Client: An arginine stands on a helix of my target, a TonB C-terminal domain-containing protein from Myxococcia, and all three CDR loops of my nanobody are modelled against it.

The target is: MGGGIPRASAAMAVALLALGTAGAAAAGSSGQLDAFVVRETIRKDLPRIHRCYESALRDEPELAGKVSVRFAVLRKGHVQAVQVIENTTGNPAVERCVARVVSAIQFPSRRTGKSLRFTFPFVFAPQD

The starting nanobody is: QVQLVESGGGLVQPGGSLRLSCAASGFTISDAFMGWYRQAPGKQRELVARFLTGFPSEYADSVKGRFTISGDNAKNTVYLQMNSLKPEDTAVYYCNANAVVGSGLSGVRKYWGQGTQVTVSS

In silico complex, binder last:
């Protein structure tokens, strides 16, 4: 029984640093919820995202790729309209798991404003 | 067609127990993030517990140690075991599912049951 943590943790850290797209694109559409808040909120749920990947690695040790998820954040912080728009891992179970986890993320409430749309790439890579 | 059917609510004395059930159809609970929420009169709906197959369950601070959420994939049913009930647990309890849909790239739909009343009264 392998209880070790695979290299998914480093991949998630890389995904956050590669989120110039999330920071730039999301900020362009979100005026009232900055990229830092989005990244920090998602960072709190990264362990669940990592678990999606770790579970799949048992059957596919070389699994790697990206799952990009589009979603809306309502004024009260609830996530809605979750849609995976790209999956280069080739693994449907990882894709479905990531979608479920994203749908349950709770962002901070805002006093005013419209729903905001974001696209966030989750990058998975094994480490040597 | 997706349905969530709640059962198990009722009237119970303080310190008592109830077990709520949420039978799901139209999707598999392992493809969903399942949860129990509650709404007391005049209050906002609040999370009680969340269940995702293969992940540790999550609980509101007010129910930790007293409530247990679990799933039975074979019966496609999620349960909420509620022990040491208190008057402040009185509410309508709702089952919720964030279920993955689509035969291509995945999307998520949110579904709610109609609710079941739990009343804790001496």
């Amino acid at each position: 029984m392998g209880g070790g943590i695979p290299r998914a943790s480093a991949a998630m850290a890389v995904a956050l640093l590669a989120l110039g797209t999330a920071g730039a694109a999301a900020a362009g559409s979100s005026g009232q919820l900055d990229a830092f808040v989005v990244r920090e909120t998602i960072r709190k749920d990264l362990p669940r995202i990592h678990r999606c990947y770790e579970s799949a690695l048992r059957d596919e040790p070389e699994l790697a790729g990206k799952v990009s998820v589009r979603f809306a954040v309502l004024r009260k912080g609830h996530v809605q309209a979750v849609q995976v728009i790209e999956n280069t891992t080739g693994n449907p179970a990882v894709e479905r798991c990531v979608a479920r986890v994203v749908s349950a993320i709770q962002f901070p409430s805002r006093r005013t404003g419209k729903s905001l749309r974001f696209t966030f790439p989750f990058v998975f890579a094994p480490q040597d | 067609q997706v349905q969530l059917v709640e059962s198990g609510g009722g009237l119970v004395q303080p310190g008592g127990s109830l077990r709520l059930s949420c039978a799901a159809s139209g999707f598999t609970i392992s493809d969903a993030f399942m949860g129990w929420y509650r709404q007391a009169p005049g209050k906002q709906r609040e999370l009680v517990a969340r269940f995702l197959t293969g992940f540790p369950s999550e609980y509101a601070d007010s129910v930790k140690g007293r409530f247990t959420i679990s799933g039975d994939n074979a019966k496609n049913t999620v349960y909420l075991q509620m022990n040491s009930l208190k008057p402040e647990d009185t509410a309508v309890y709702y089952c919720n599912a964030n279920a993955v849909v689509g035969s291509g790239l995945s999307g998520v739909r949110k579904y709610w049951g109609q609710g079941t009343q739990v009343t804790v009264s001496s």

Consultant: That is target R100, numbering each chain sequentially rather than by an antibody scheme. Every structure and binding effect here is a computed estimate, presumably reasonable but not measured.

Client: What does K110L do, in the binder's CDR3?

Consultant: It is predicted to bind more weakly. Lysine hydrogen-bonds to the backbone of target V79, whereas leucine cannot and only grazes target Q80. Binder N98 also loses its hydrogen bond to target S103.

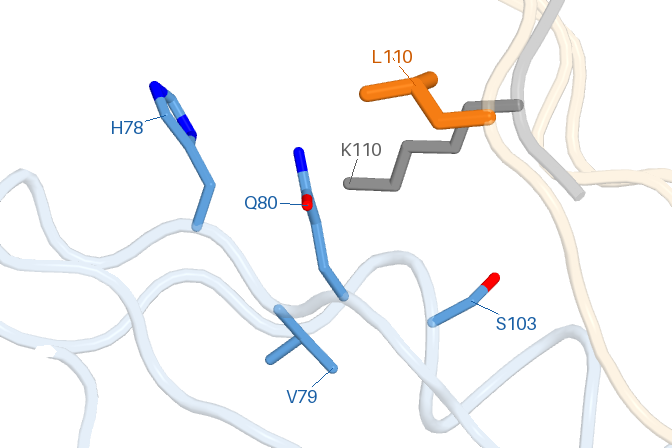
K110L beside target H78, V79, Q80 and S103, with the old side chain gray, the new one orange and target residues blue. The close-ups each come from a single predicted structure, whose polar contacts are dashed; a bond that most other predictions lack is treated as absent in the text.

Client: And N98E, also in CDR3?

Consultant: Predicted binding is far weaker. Asparagine rests against target S103 and hydrogen-bonds to it, while the mutant cannot be placed reliably. A longer, charged side chain that donates no hydrogen bond probably fits poorly here.

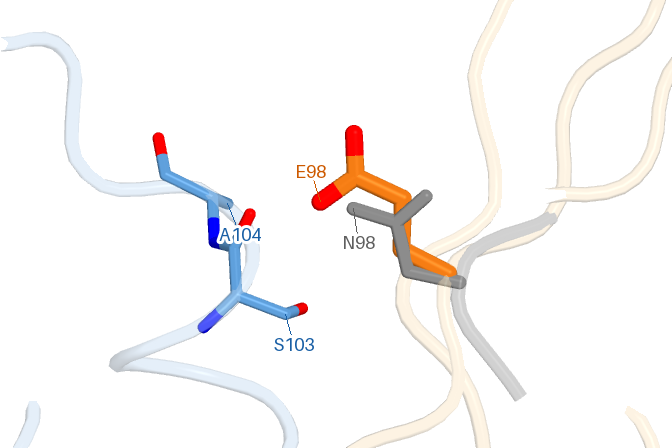
N98E laid onto the earlier pose, with target S103 and A104.

Client: What about L105F, further along that loop?

Consultant: It is predicted to destabilize the complex greatly. Leucine lies against target strand residues V84 and I85, with a backbone hydrogen bond to Q83. No dependable arrangement emerges with phenylalanine, whose ring may be too bulky.

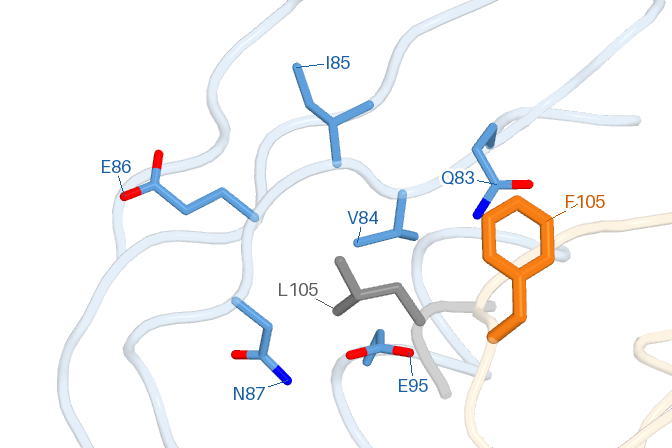
L105F overlaid on the earlier pose, with target Q83 through N87 and E95.

Client: How does V108N in CDR3 fare?

Consultant: This mutant is predicted to bind much more weakly. Valine pairs its backbone with target V82 and nestles among V82, A99 and S103. The mutant's position is uncertain, but burying a polar amide in that largely nonpolar patch is plausibly costly.

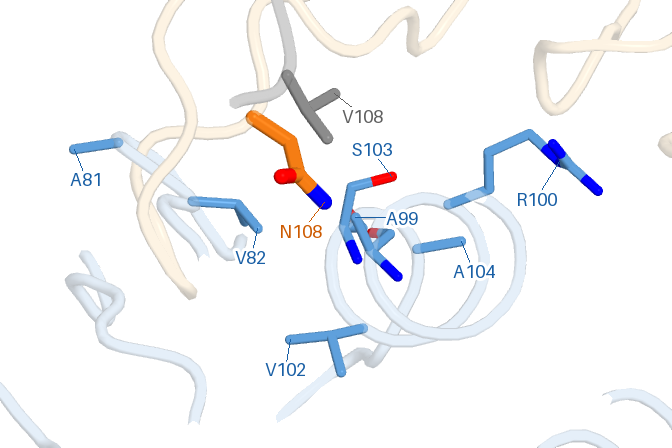
V108N on the earlier pose, near target V82, A99 and S103.

Client: Suppose binder position 110 takes arginine, K110R?

Consultant: Predicted binding is weaker, so the start remains the running best. Arginine merely brushes target H78, V79 and S103, without lysine's bond to the V79 backbone. Leucine loses that bond too, suggesting that its geometry matters beyond positive charge alone.

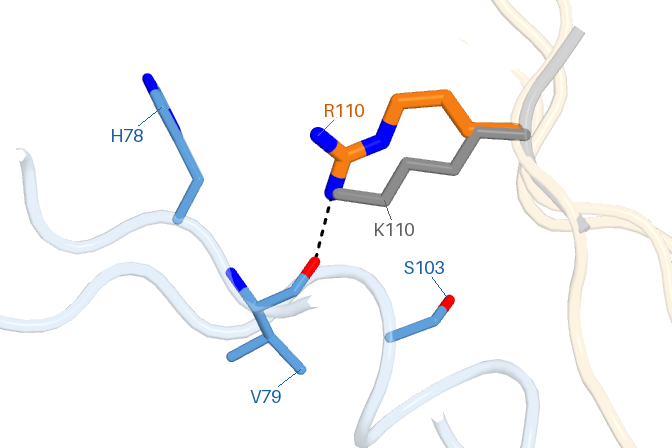
K110R with target H78, V79 and S103.

Client: Over in CDR2, what happens with F55L?

Consultant: It is predicted to destabilize the complex. Phenylalanine leans on the target's helical residues R48, R51 and C97. Leucine keeps the arginines but loses C97, and new packing of binder E58 against target R48 apparently does not compensate.

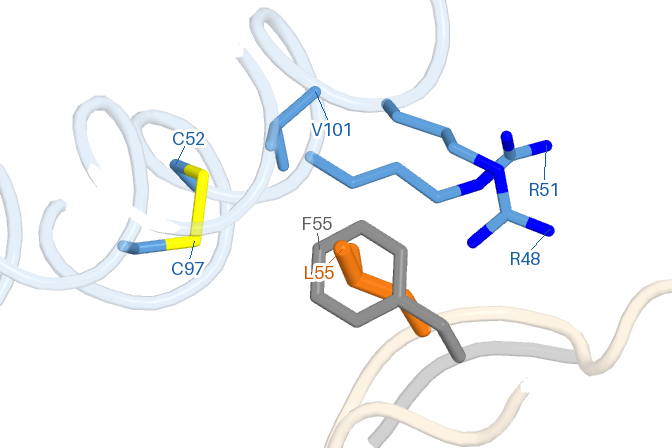
F55L among target R48, R51, C52, C97 and V101.

Client: And S106P, in CDR3?

Consultant: That is predicted to stabilize the complex, and it becomes the running best. Proline gives up serine's hydrogen bonds to target E95, but keeps the backbone bonds to Q83 and V84 and packs against V84 as well as E95. Binder G102 gains a backbone bond to target R96, while binder L105 gains one to target E95 and touches E86. Proline's ring may hold the loop in a shape that suits this strand.

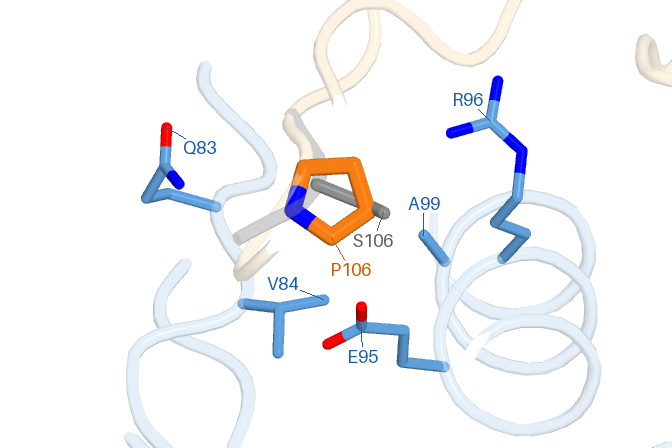
S106P with target Q83, V84, E95, R96 and A99.

Client: What of S103G, at the binder's own S103?

Consultant: Predicted binding is essentially unchanged, and the edit is not kept. This CDR3 serine only skims target R96, and glycine skims E95 and R96, so the side chain seems to contribute little.

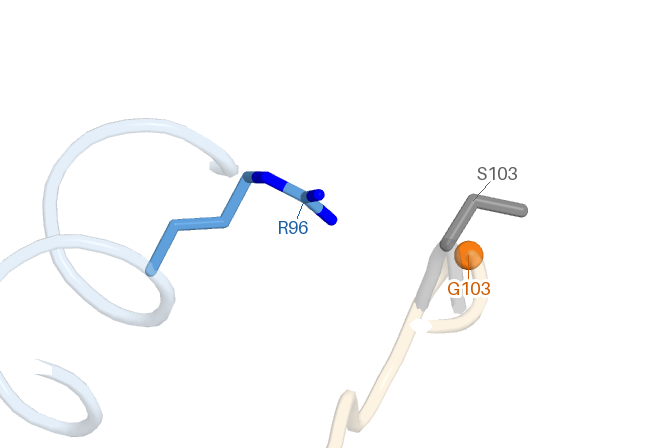
Binder edit S103G beside target R96.

Client: How about glutamine in CDR2, F55Q?

Consultant: It is predicted to bind more tightly, making F55Q/S106P the running best. Glutamine still lies along target R48 and R51 and adds a hydrogen bond to the R48 backbone. Binder F33 also gains packing against target R100 and V101. Both leucine and glutamine lose target C97, so the amide's hydrogen bonding may be what separates them.

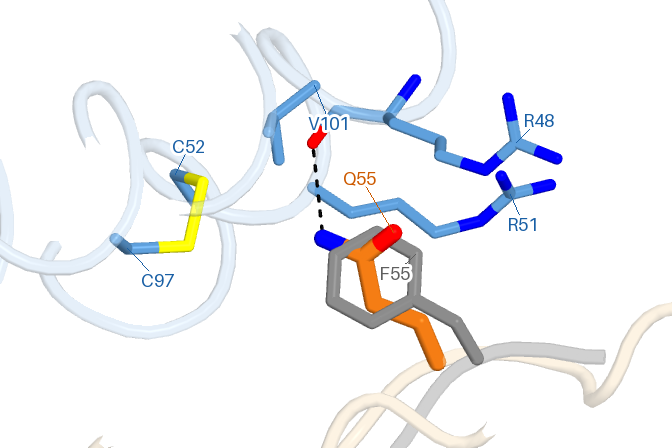
F55Q among target R48, R51, C52, C97 and V101.

Client: What does L52A do in the same loop?

Consultant: Predicted binding is stronger, and the running best is now L52A/F55Q/S106P. Leucine presses against target R100, which alanine hardly reaches. However, binder Q55 gains a hydrogen bond to target R51, and binder V100 a backbone bond to target R96. Less bulk may let the neighboring residues settle closer.

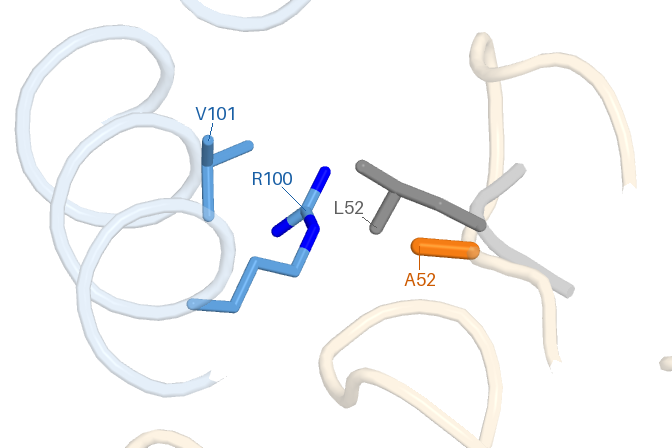
L52A next to target R100 and V101.

Client: And L105V, back in CDR3?

Consultant: It is predicted to bind far more weakly. Leucine spans target V84, I85 and E86, with backbone bonds to Q83 and E95, whereas valine bonds and packs only with Q83. Taken with phenylalanine, this suggests a need for leucine's particular length and shape.

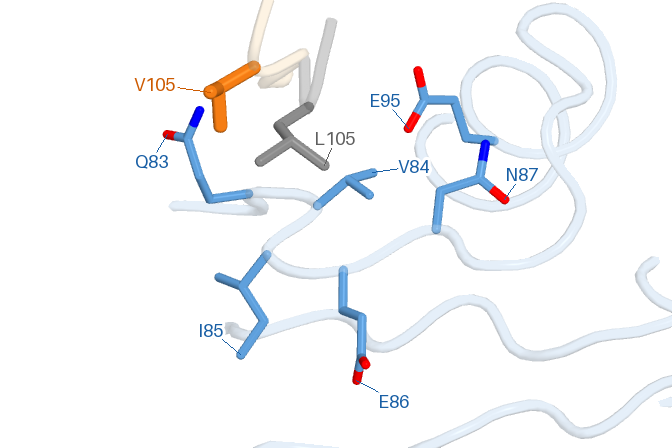
L105V alongside target Q83 through N87 and E95.

Client: In CDR1, what comes of D31H?

Consultant: It is predicted to destabilize the complex severely. Aspartate forms salt bridges with target R96 and R100, while histidine simply rests on R96. Binder F33 also loses target V101, binder N98 its bond to the target S103 backbone, and binder V100 its bond to target R96. The negative charge likely anchors this whole region.

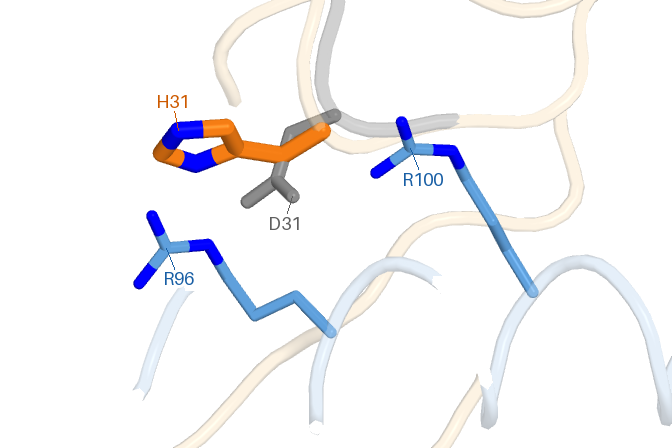
D31H with target R96 and R100.

Client: What about its neighbor, S30Y?

Consultant: Predicted binding stays about the same, so serine remains. In the running best it scarcely meets target R100, and the same goes for tyrosine. Binder P106 picks up contact with target R96, with no evident benefit.

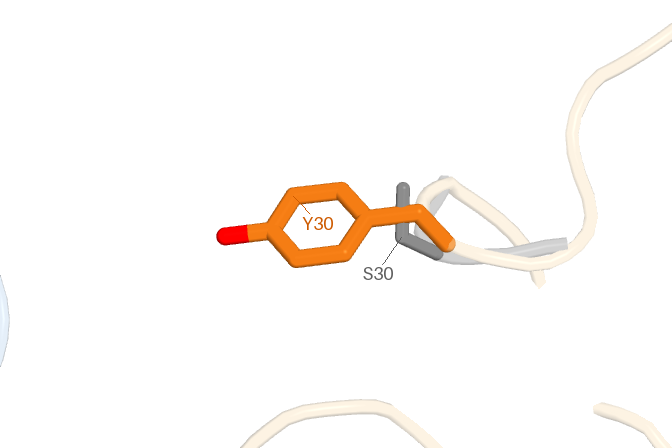
S30Y, with no target residue close enough to draw.

Client: How does G54Y in CDR2 turn out?

Consultant: Predicted binding is much weaker. Glycine lightly touches target R51, while tyrosine finds no consistent partner and the binder shifts. Binder Q55 loses its packing against target R51, and binder E58 its salt bridge to target R48. The loop may need glycine's small size or backbone freedom.

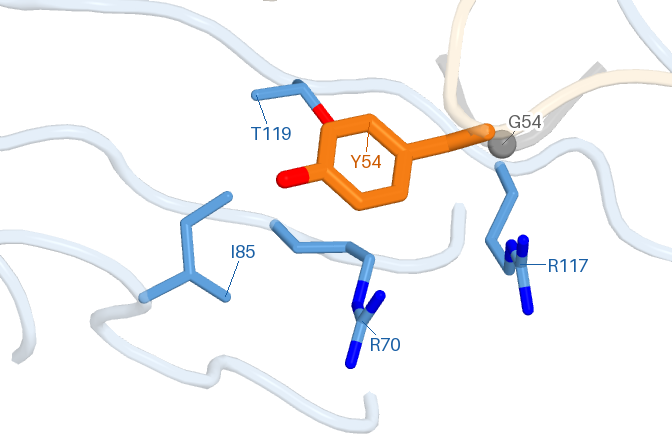
G54Y with the old binder laid onto the new pose, near target R70, I85, R117 and T119.

Client: And V100D, in CDR3?

Consultant: It is predicted to bind far more weakly. Valine packs against target R96 and R100, with a backbone bond to R96, and the mutant has no trustworthy placement. Although aspartate could pair with arginine, this spot probably calls for nonpolar contact with the arginines' hydrocarbon stems.

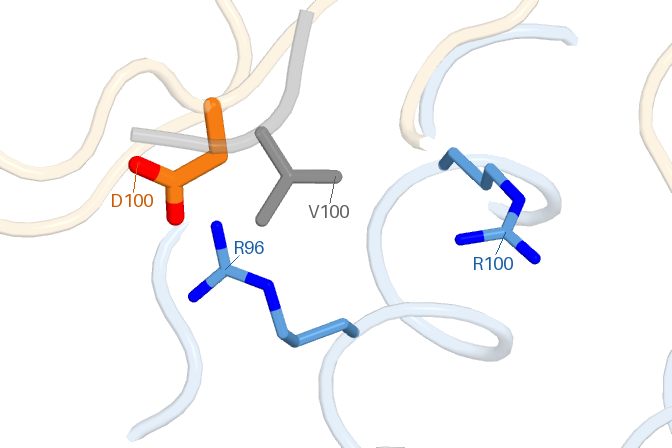
V100D superimposed on the earlier pose, with target R96 and R100.

Client: Which design is best overall?

Consultant: L52A/F55Q/S106P, which is predicted to bind far more tightly than the start and has a confidently modelled interface.

Its sequence is: QVQLVESGGGLVQPGGSLRLSCAASGFTISDAFMGWYRQAPGKQRELVARFATGQPSEYADSVKGRFTISGDNAKNTVYLQMNSLKPEDTAVYYCNANAVVGSGLPGVRKYWGQGTQVTVSS

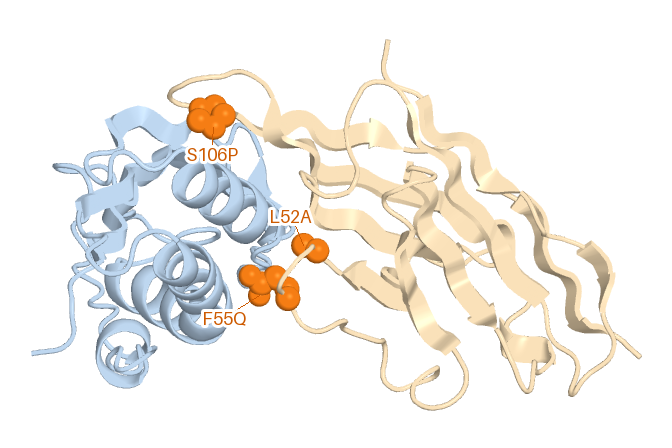
The whole final complex, with the target pale blue, the binder pale orange and the L52A/F55Q/S106P side chains as orange spheres.

Client: So what does this target want from a binder?

Consultant: Around target R96 and R100, the predictions favor aspartate at binder position 31 for salt bridges, with nonpolar packing from binder F33 and V100. Near target R48 and R51, they favor a hydrogen-bonding glutamine at binder 55 and small residues at 52 and 54, with binder E58 supplying a salt bridge.

Along the target strand and adjoining helix, they favor the binder's snug L105, rigid P106 and nonpolar V108, which all make backbone hydrogen bonds, plus N98 and K110 for side-chain bonds. Binder positions 30 and 103 look tolerant, though each is judged from a single edit.

The predictions argue against removing the binder's acid at 31, adding one at 98 or 100, placing bulk at 54 or leucine at 55, resizing 105, making 108 polar, or replacing the lysine at 110.